Designing an antibody Fv against a transcription repressor from Liliopsida

Target sequence: MEEAKPETGIEESITMSISSEDPYQDFRASMEEMVVAHELREWHSLQELLHCYLRLNERKNHKVIMLAFVDLLMQLMEMEKEV

Starting heavy (HC) and light (LC) chains, each numbered sequentially: VH: QVQLVQSGAEVKKPGSSVKVSCKASGGLLSGARVGWVRQAPGQGLEWVGSVDPSNGKTNYARKFQGRVTITADKSSNIAYMELTSLRFEDTAVYYCARDLLFGDFGDGDHPSAVIVVWGQGTTVTVSS VL: QSALTQPPSASGSPGQSVTISCTGTYNDIGYDYYVSWYQQHAGKVPKLMIFEDDRRPSGVPDRFSGSKSGNTASLTVSGLQAEDEADYYCSSYDSSESILVFGGGTKLTVL

Every structure and every shift in binding described here comes from computation, not experiment.

1. Q: What happens on changing LC serine 58 to asparagine, in CDR-L2? A: Predicted affinity decreases sharply. Ser58 only grazes target Glu78, and the variant cannot be placed reliably on the target. So faint a contact does not explain so large a loss. The starting design remains the incumbent, the best so far.

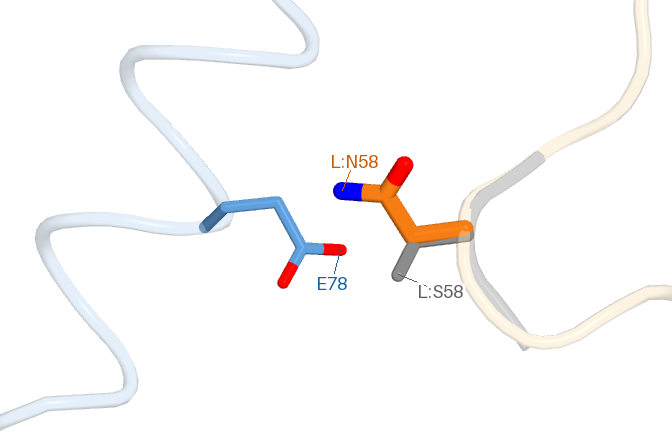
LC serine 58 to asparagine near target Glu78, overlaid on the earlier pose, with the old side chain gray, the new one orange and target residues blue. Each close-up shows one of several predicted models, with close polar atoms joined by dashes; some don't hold up in repeat predictions, and the text doesn't count them.

2. Q: What about HC phenylalanine 102 to leucine with HC aspartate 109 to glycine, both in CDR-H3? A: The pair is predicted to weaken binding. Phe102 lies against target Trp43, Met66, Phe69, Val70 and Leu73, while Asp109 brushes target His62. The variant's pose is uncertain. Glycine may loosen the loop, but neither change can be singled out, and both are dropped.

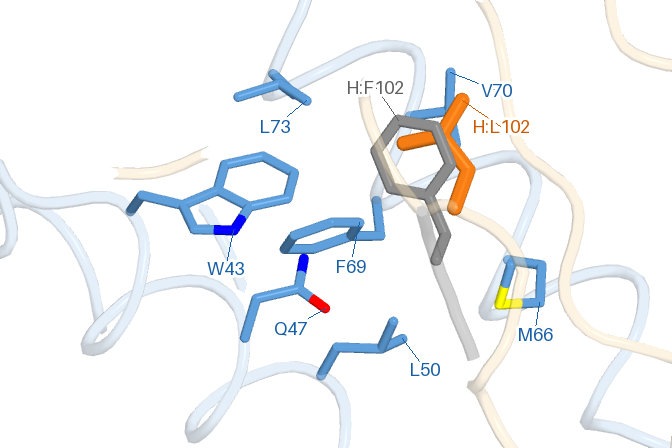
HC phenylalanine 102 to leucine, overlaid on the earlier pose near target Trp43, Met66 and Phe69.

3. Q: How does HC phenylalanine 102 to proline fare alongside LC tyrosine 31 to leucine, in CDR-L1? A: This is computed to be unfavorable, and the incumbent stays. Again no dependable pose emerges. Proline restricts the backbone and offers the hydrophobic patch less surface, which could matter more than replacing Tyr31, a residue that just reaches target Lys63.

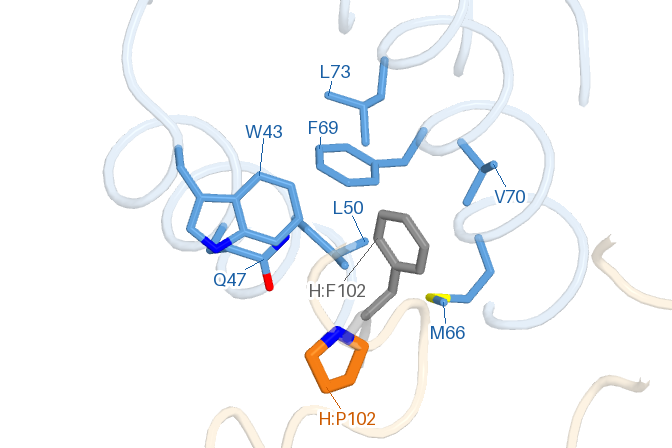
HC phenylalanine 102 to proline, overlaid on the earlier pose near target Trp43, Phe69 and Val70.

4. Q: What follows from HC phenylalanine 105 to tyrosine and HC valine 114 to isoleucine, both in CDR-H3? A: Predicted affinity increases, giving a new incumbent. Tyr105 keeps the ring's contacts with target His51 and Leu54 but leaves Leu50. The longer Ile114 skims target Val70, where valine had no steady contact. Elsewhere, HC Asp109 forms a salt bridge with target Arg59, and target Lys63 gains a salt bridge from LC Asp32 and a contact from HC His110. The benefit may come from this wider settling rather than either side chain alone.

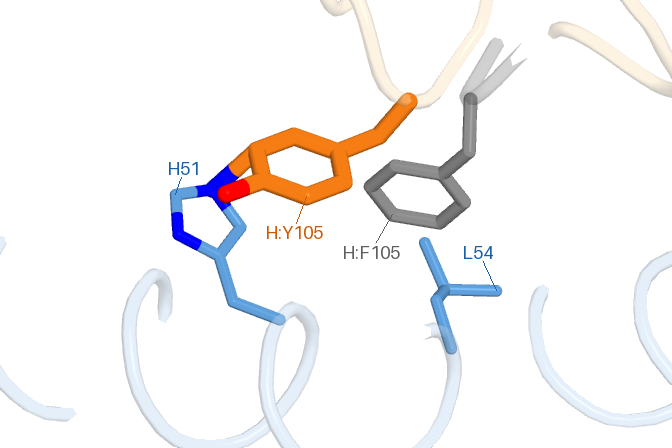
HC phenylalanine 105 to tyrosine beside target His51 and Leu54, with the old binder overlaid on the new pose.

5. Q: Suppose HC leucine 28 goes to isoleucine in CDR-H1, and LC arginine 55 to glutamine in CDR-L2? A: Together they are predicted to strengthen binding, and both are kept. The pose shifts. Ile28 retains target Leu46, Leu76 and a backbone hydrogen bond to Glu80, but loses Arg41, Met77 and a backbone bond with Trp43. Gln55 trades arginine's contact with target Leu67 and salt bridge to Asp71 for a hydrogen bond to the Lys63 backbone.

LC Phe51 now meets target Met66 and Leu67, and LC Glu52 bonds to target Lys63, which loses HC His110, LC Asp32 and LC Tyr34. Better seating of the LC may outweigh the lost salt bridges.

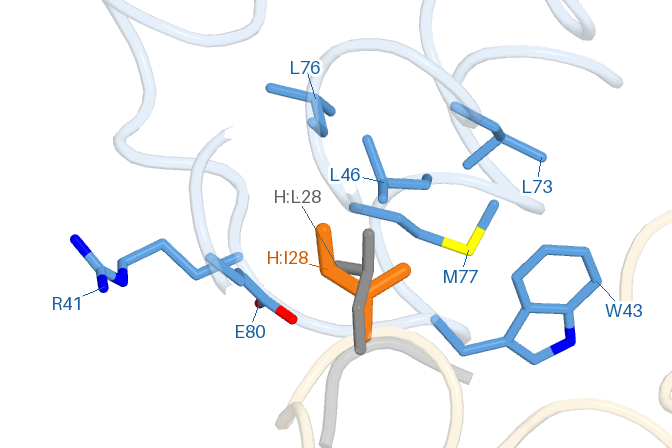
HC leucine 28 to isoleucine among target Leu46, Leu76, Met77 and Glu80.

6. Q: What comes of HC arginine 33 to proline, in CDR-H1, plus HC phenylalanine 102 to isoleucine? A: Predicted affinity is essentially unchanged, so neither is adopted. Pro33 grazes target Trp43, whereas arginine had no steady partner. Ile102 holds target Leu50 and Met66 but lets go of Phe69. The ring looks dispensable in this pose, though the two changes could offset each other.

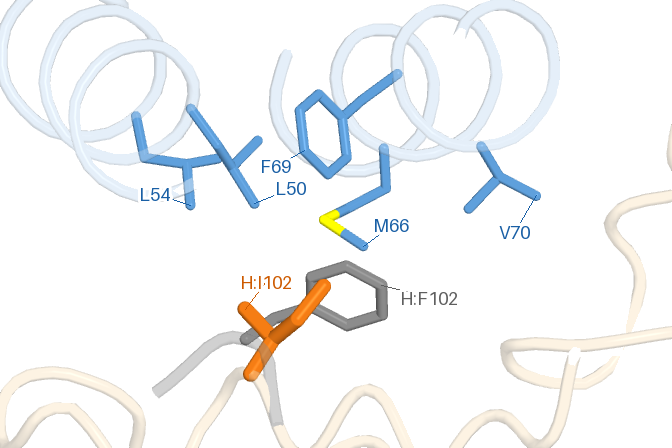
HC phenylalanine 102 to isoleucine near target Leu50, Met66 and Phe69.

7. Q: And HC phenylalanine 102 to leucine by itself? A: It is computed to be favorable and joins the incumbent. Leu102 keeps target Met66 while giving up Leu50 and Phe69. Meanwhile HC Ile28 reaches target Leu73 and Met77, and HC Ser30 makes a backbone-to-backbone hydrogen bond with target Trp43. The smaller side chain may let CDR-H1 settle closer. Step 2 included the same change, but with Gly109 and in an earlier design.

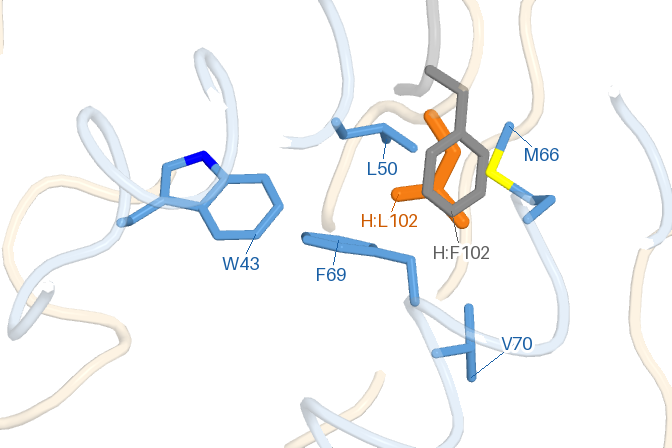
HC phenylalanine 102 to leucine near target Leu50, Met66 and Phe69.

8. Q: What is the effect of HC valine 116 to glutamate, in CDR-H3, with LC phenylalanine 51 to tryptophan, in the framework? A: Binding is predicted to weaken greatly, and both are discarded. Val116 rests against target Met74 and Met77, and Phe51 against target Met66, Leu67 and Val70. The variant has no trustworthy pose. Burying a charge against methionines is probably costly, and the larger ring may add crowding.

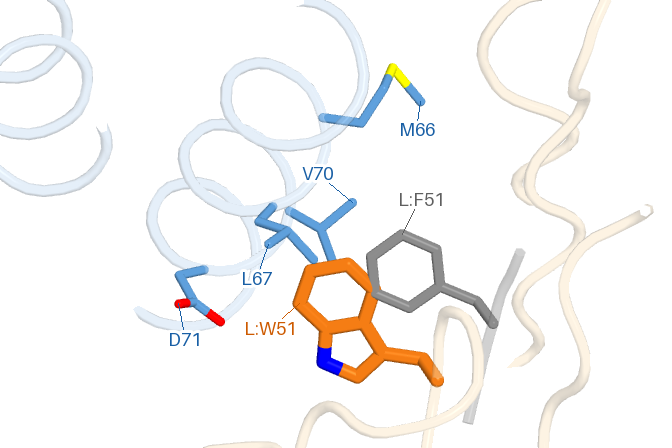
LC phenylalanine 51 to tryptophan near target Met66, Leu67, Val70 and Asp71.

9. Q: What if LC phenylalanine 51 to tryptophan comes instead with HC glycine 103 to isoleucine, in CDR-H3? A: Predicted affinity decreases steeply, leaving the incumbent in place. Trp51 meets the same target residues as phenylalanine, while position 103 exchanges a light touch on target Met66 for equally light ones on His51 and Leu54. HC Ile28 gains target Arg41 and HC Asp104 bonds to target His62, but hydrogen bonds from HC Ser30, Gly31 and Tyr105 to target Trp43, His44 and Gln47 disappear. Replacing glycine may distort the loop. Tryptophan, shared with step 8, is also suspect but is never tested alone.

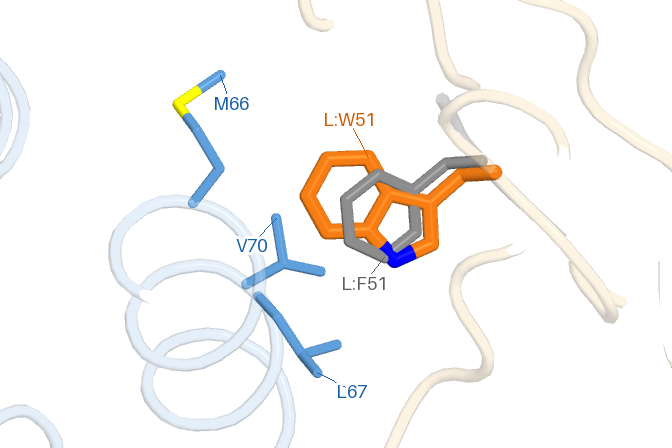
LC phenylalanine 51 to tryptophan against target Met66, Leu67 and Val70.

10. Q: How does the design respond to LC glutamine 55 to leucine? A: Binding is predicted to strengthen, and Leu55 is carried forward. It gives up the hydrogen bond to the target Lys63 backbone, stays against Lys63 and Leu67, and adds Met66. HC Asp109 also gains a hydrogen bond to target His62. A nonpolar side chain seems to suit this surface, since even lysine offers a hydrocarbon stem.

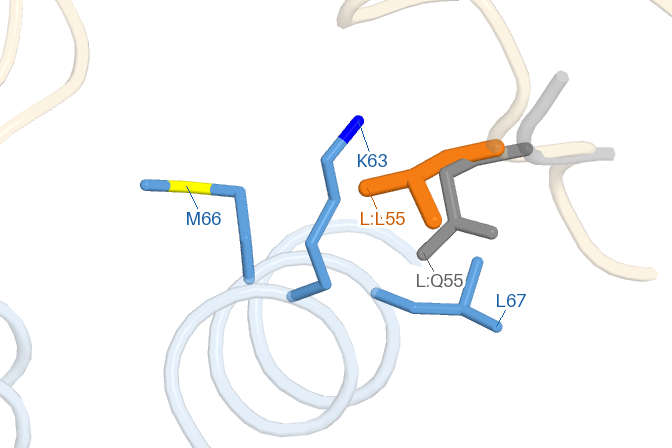
LC glutamine 55 to leucine beside target Lys63, Met66 and Leu67.

11. Q: What do HC isoleucine 28 to leucine and HC isoleucine 114 to valine do? A: Restoring these starting residues is computed to be unfavorable, so the isoleucines stay. Leu28 keeps the backbone hydrogen bonds but swaps target Met77 for Arg41, and the shorter Val114 loses its hold on target Val70. HC Val117 picks up target Met77, apparently without making up the difference. Either reversal could be responsible.

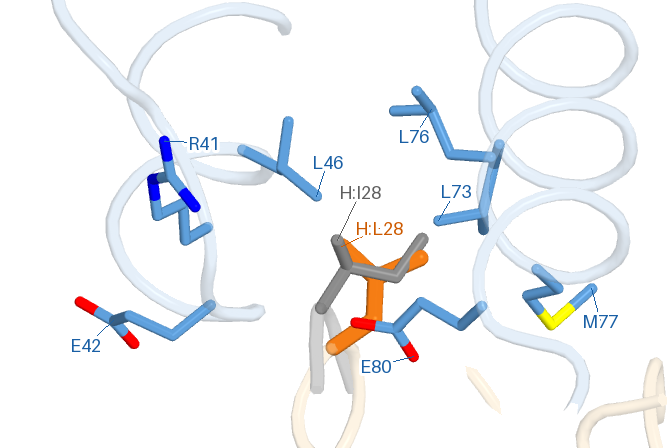
HC isoleucine 28 to leucine among target Arg41, Leu46, Leu76, Met77 and Glu80.

12. Q: Where do HC leucine 100 to serine and HC leucine 102 to tyrosine, both in CDR-H3, lead? A: Predicted affinity decreases, and neither is retained. Ser100 still meets target Trp43, though with less nonpolar surface, and Tyr102 only brushes target Met66. Hydrogen bonds from HC Ser30, Asp107 and Asp109 to target Trp43, Arg59 and His62 are lost. Making both positions more polar plausibly unsettles the loop and its neighbors.

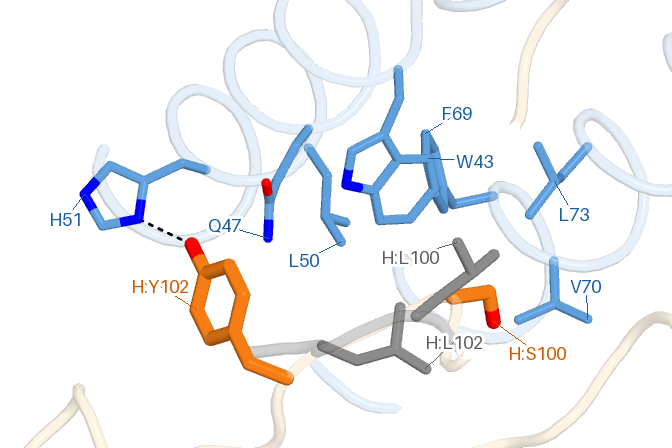
HC leucine 100 to serine and leucine 102 to tyrosine near target Trp43, Leu50 and Phe69.

13. Q: What happens with HC serine 30 to lysine, in CDR-H1? A: The change is computed to be neutral, and the incumbent stands. Both residues bond to target Trp43 backbone to backbone, which probably explains why the side chain matters little.

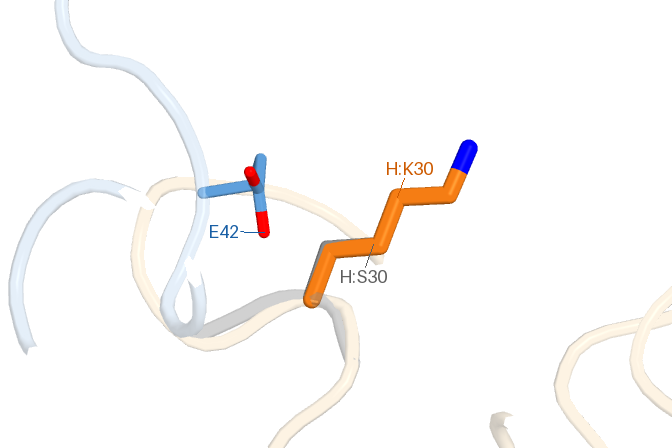
HC serine 30 to lysine near target Glu42.

14. Q: How about HC leucine 29 to phenylalanine, in CDR-H1, with HC lysine 57 to glutamate, in CDR-H2? A: Predicted binding stays about level, so both are set aside. Phe29 covers target Leu73 and Met77 as leucine does, while HC Val116 loses Met77, so the extra bulk seems to buy nothing. Position 57 has no steady target contact with either charge.

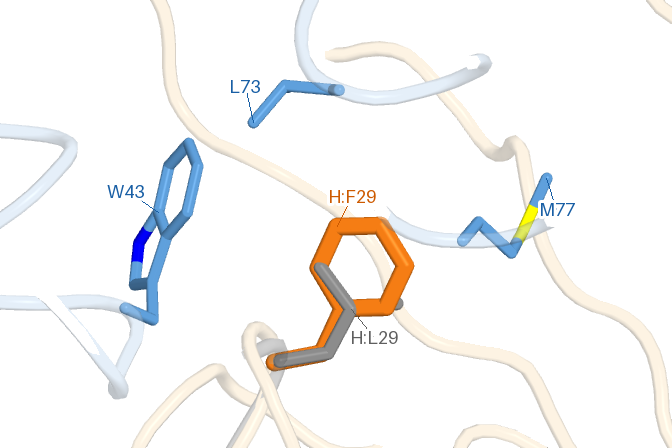
HC leucine 29 to phenylalanine near target Trp43, Leu73 and Met77.

15. Q: What results from HC serine 30 to arginine with HC aspartate 109 to asparagine? A: Predicted affinity hardly moves, and the incumbent is retained. Arg30 keeps the backbone bond with target Trp43 and adds contact with Glu42. Asn109 still bonds to target His62 but, being uncharged, loses the salt bridge to Arg59, and HC Asp107 loses its bond to Arg59 too. Gains and losses may cancel.

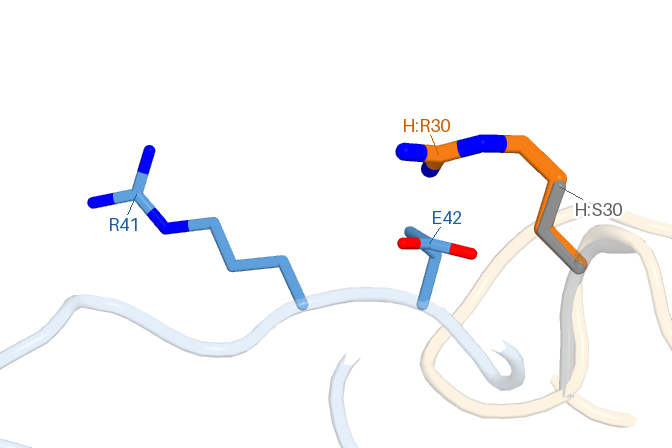
HC serine 30 to arginine near target Arg41 and Glu42.

The best design comes from step 10, with HC Ile28, Leu102, Tyr105 and Ile114 and LC Leu55. Its modelled interface is confident, and it is predicted to bind far more strongly than the start.

Final sequences: VH: QVQLVQSGAEVKKPGSSVKVSCKASGGILSGARVGWVRQAPGQGLEWVGSVDPSNGKTNYARKFQGRVTITADKSSNIAYMELTSLRFEDTAVYYCARDLLLGDYGDGDHPSAIIVVWGQGTTVTVSS VL: QSALTQPPSASGSPGQSVTISCTGTYNDIGYDYYVSWYQQHAGKVPKLMIFEDDLRPSGVPDRFSGSKSGNTASLTVSGLQAEDEADYYCSSYDSSESILVFGGGTKLTVL

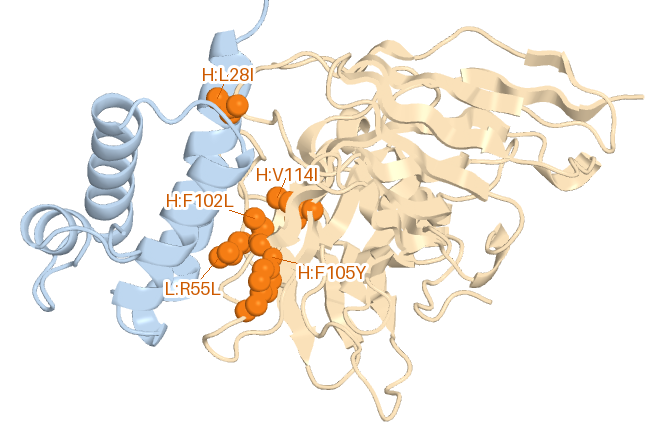
The final complex, with the target pale blue, the binder pale orange and side chains that differ from the start as orange spheres.

For this largely helical site, the predictions favor medium-sized aliphatic side chains: HC Ile28 and Leu29 over target Leu46, Leu73, Leu76 and Met77, HC Leu100 at Trp43, HC Ile114 and Val116 along Val70, Met74 and Met77, and HC Leu102 and LC Leu55 around Met66. Only the last two are supported by changes made alone. Aromatic rings remain at LC Phe51, over target Met66, Leu67 and Val70, and at HC Tyr105, against target His51.

The favored design also bonds through the CDR-H1 backbone to target Trp43, His44 and Glu80, leaving the side chain at HC 30 free to vary. HC Asp107 and Asp109 engage target Arg59 and His62, and LC Glu52 and Asp54 engage target Lys63, though the Arg59 salt bridge may be expendable.

The predictions disfavor asparagine at LC 58. On the evidence of paired changes only, they also argue against charge at HC 116, bulk at HC 103, tryptophan at LC 51, serine at HC 100, proline or tyrosine at HC 102, glycine at HC 109 and leucine at LC 31.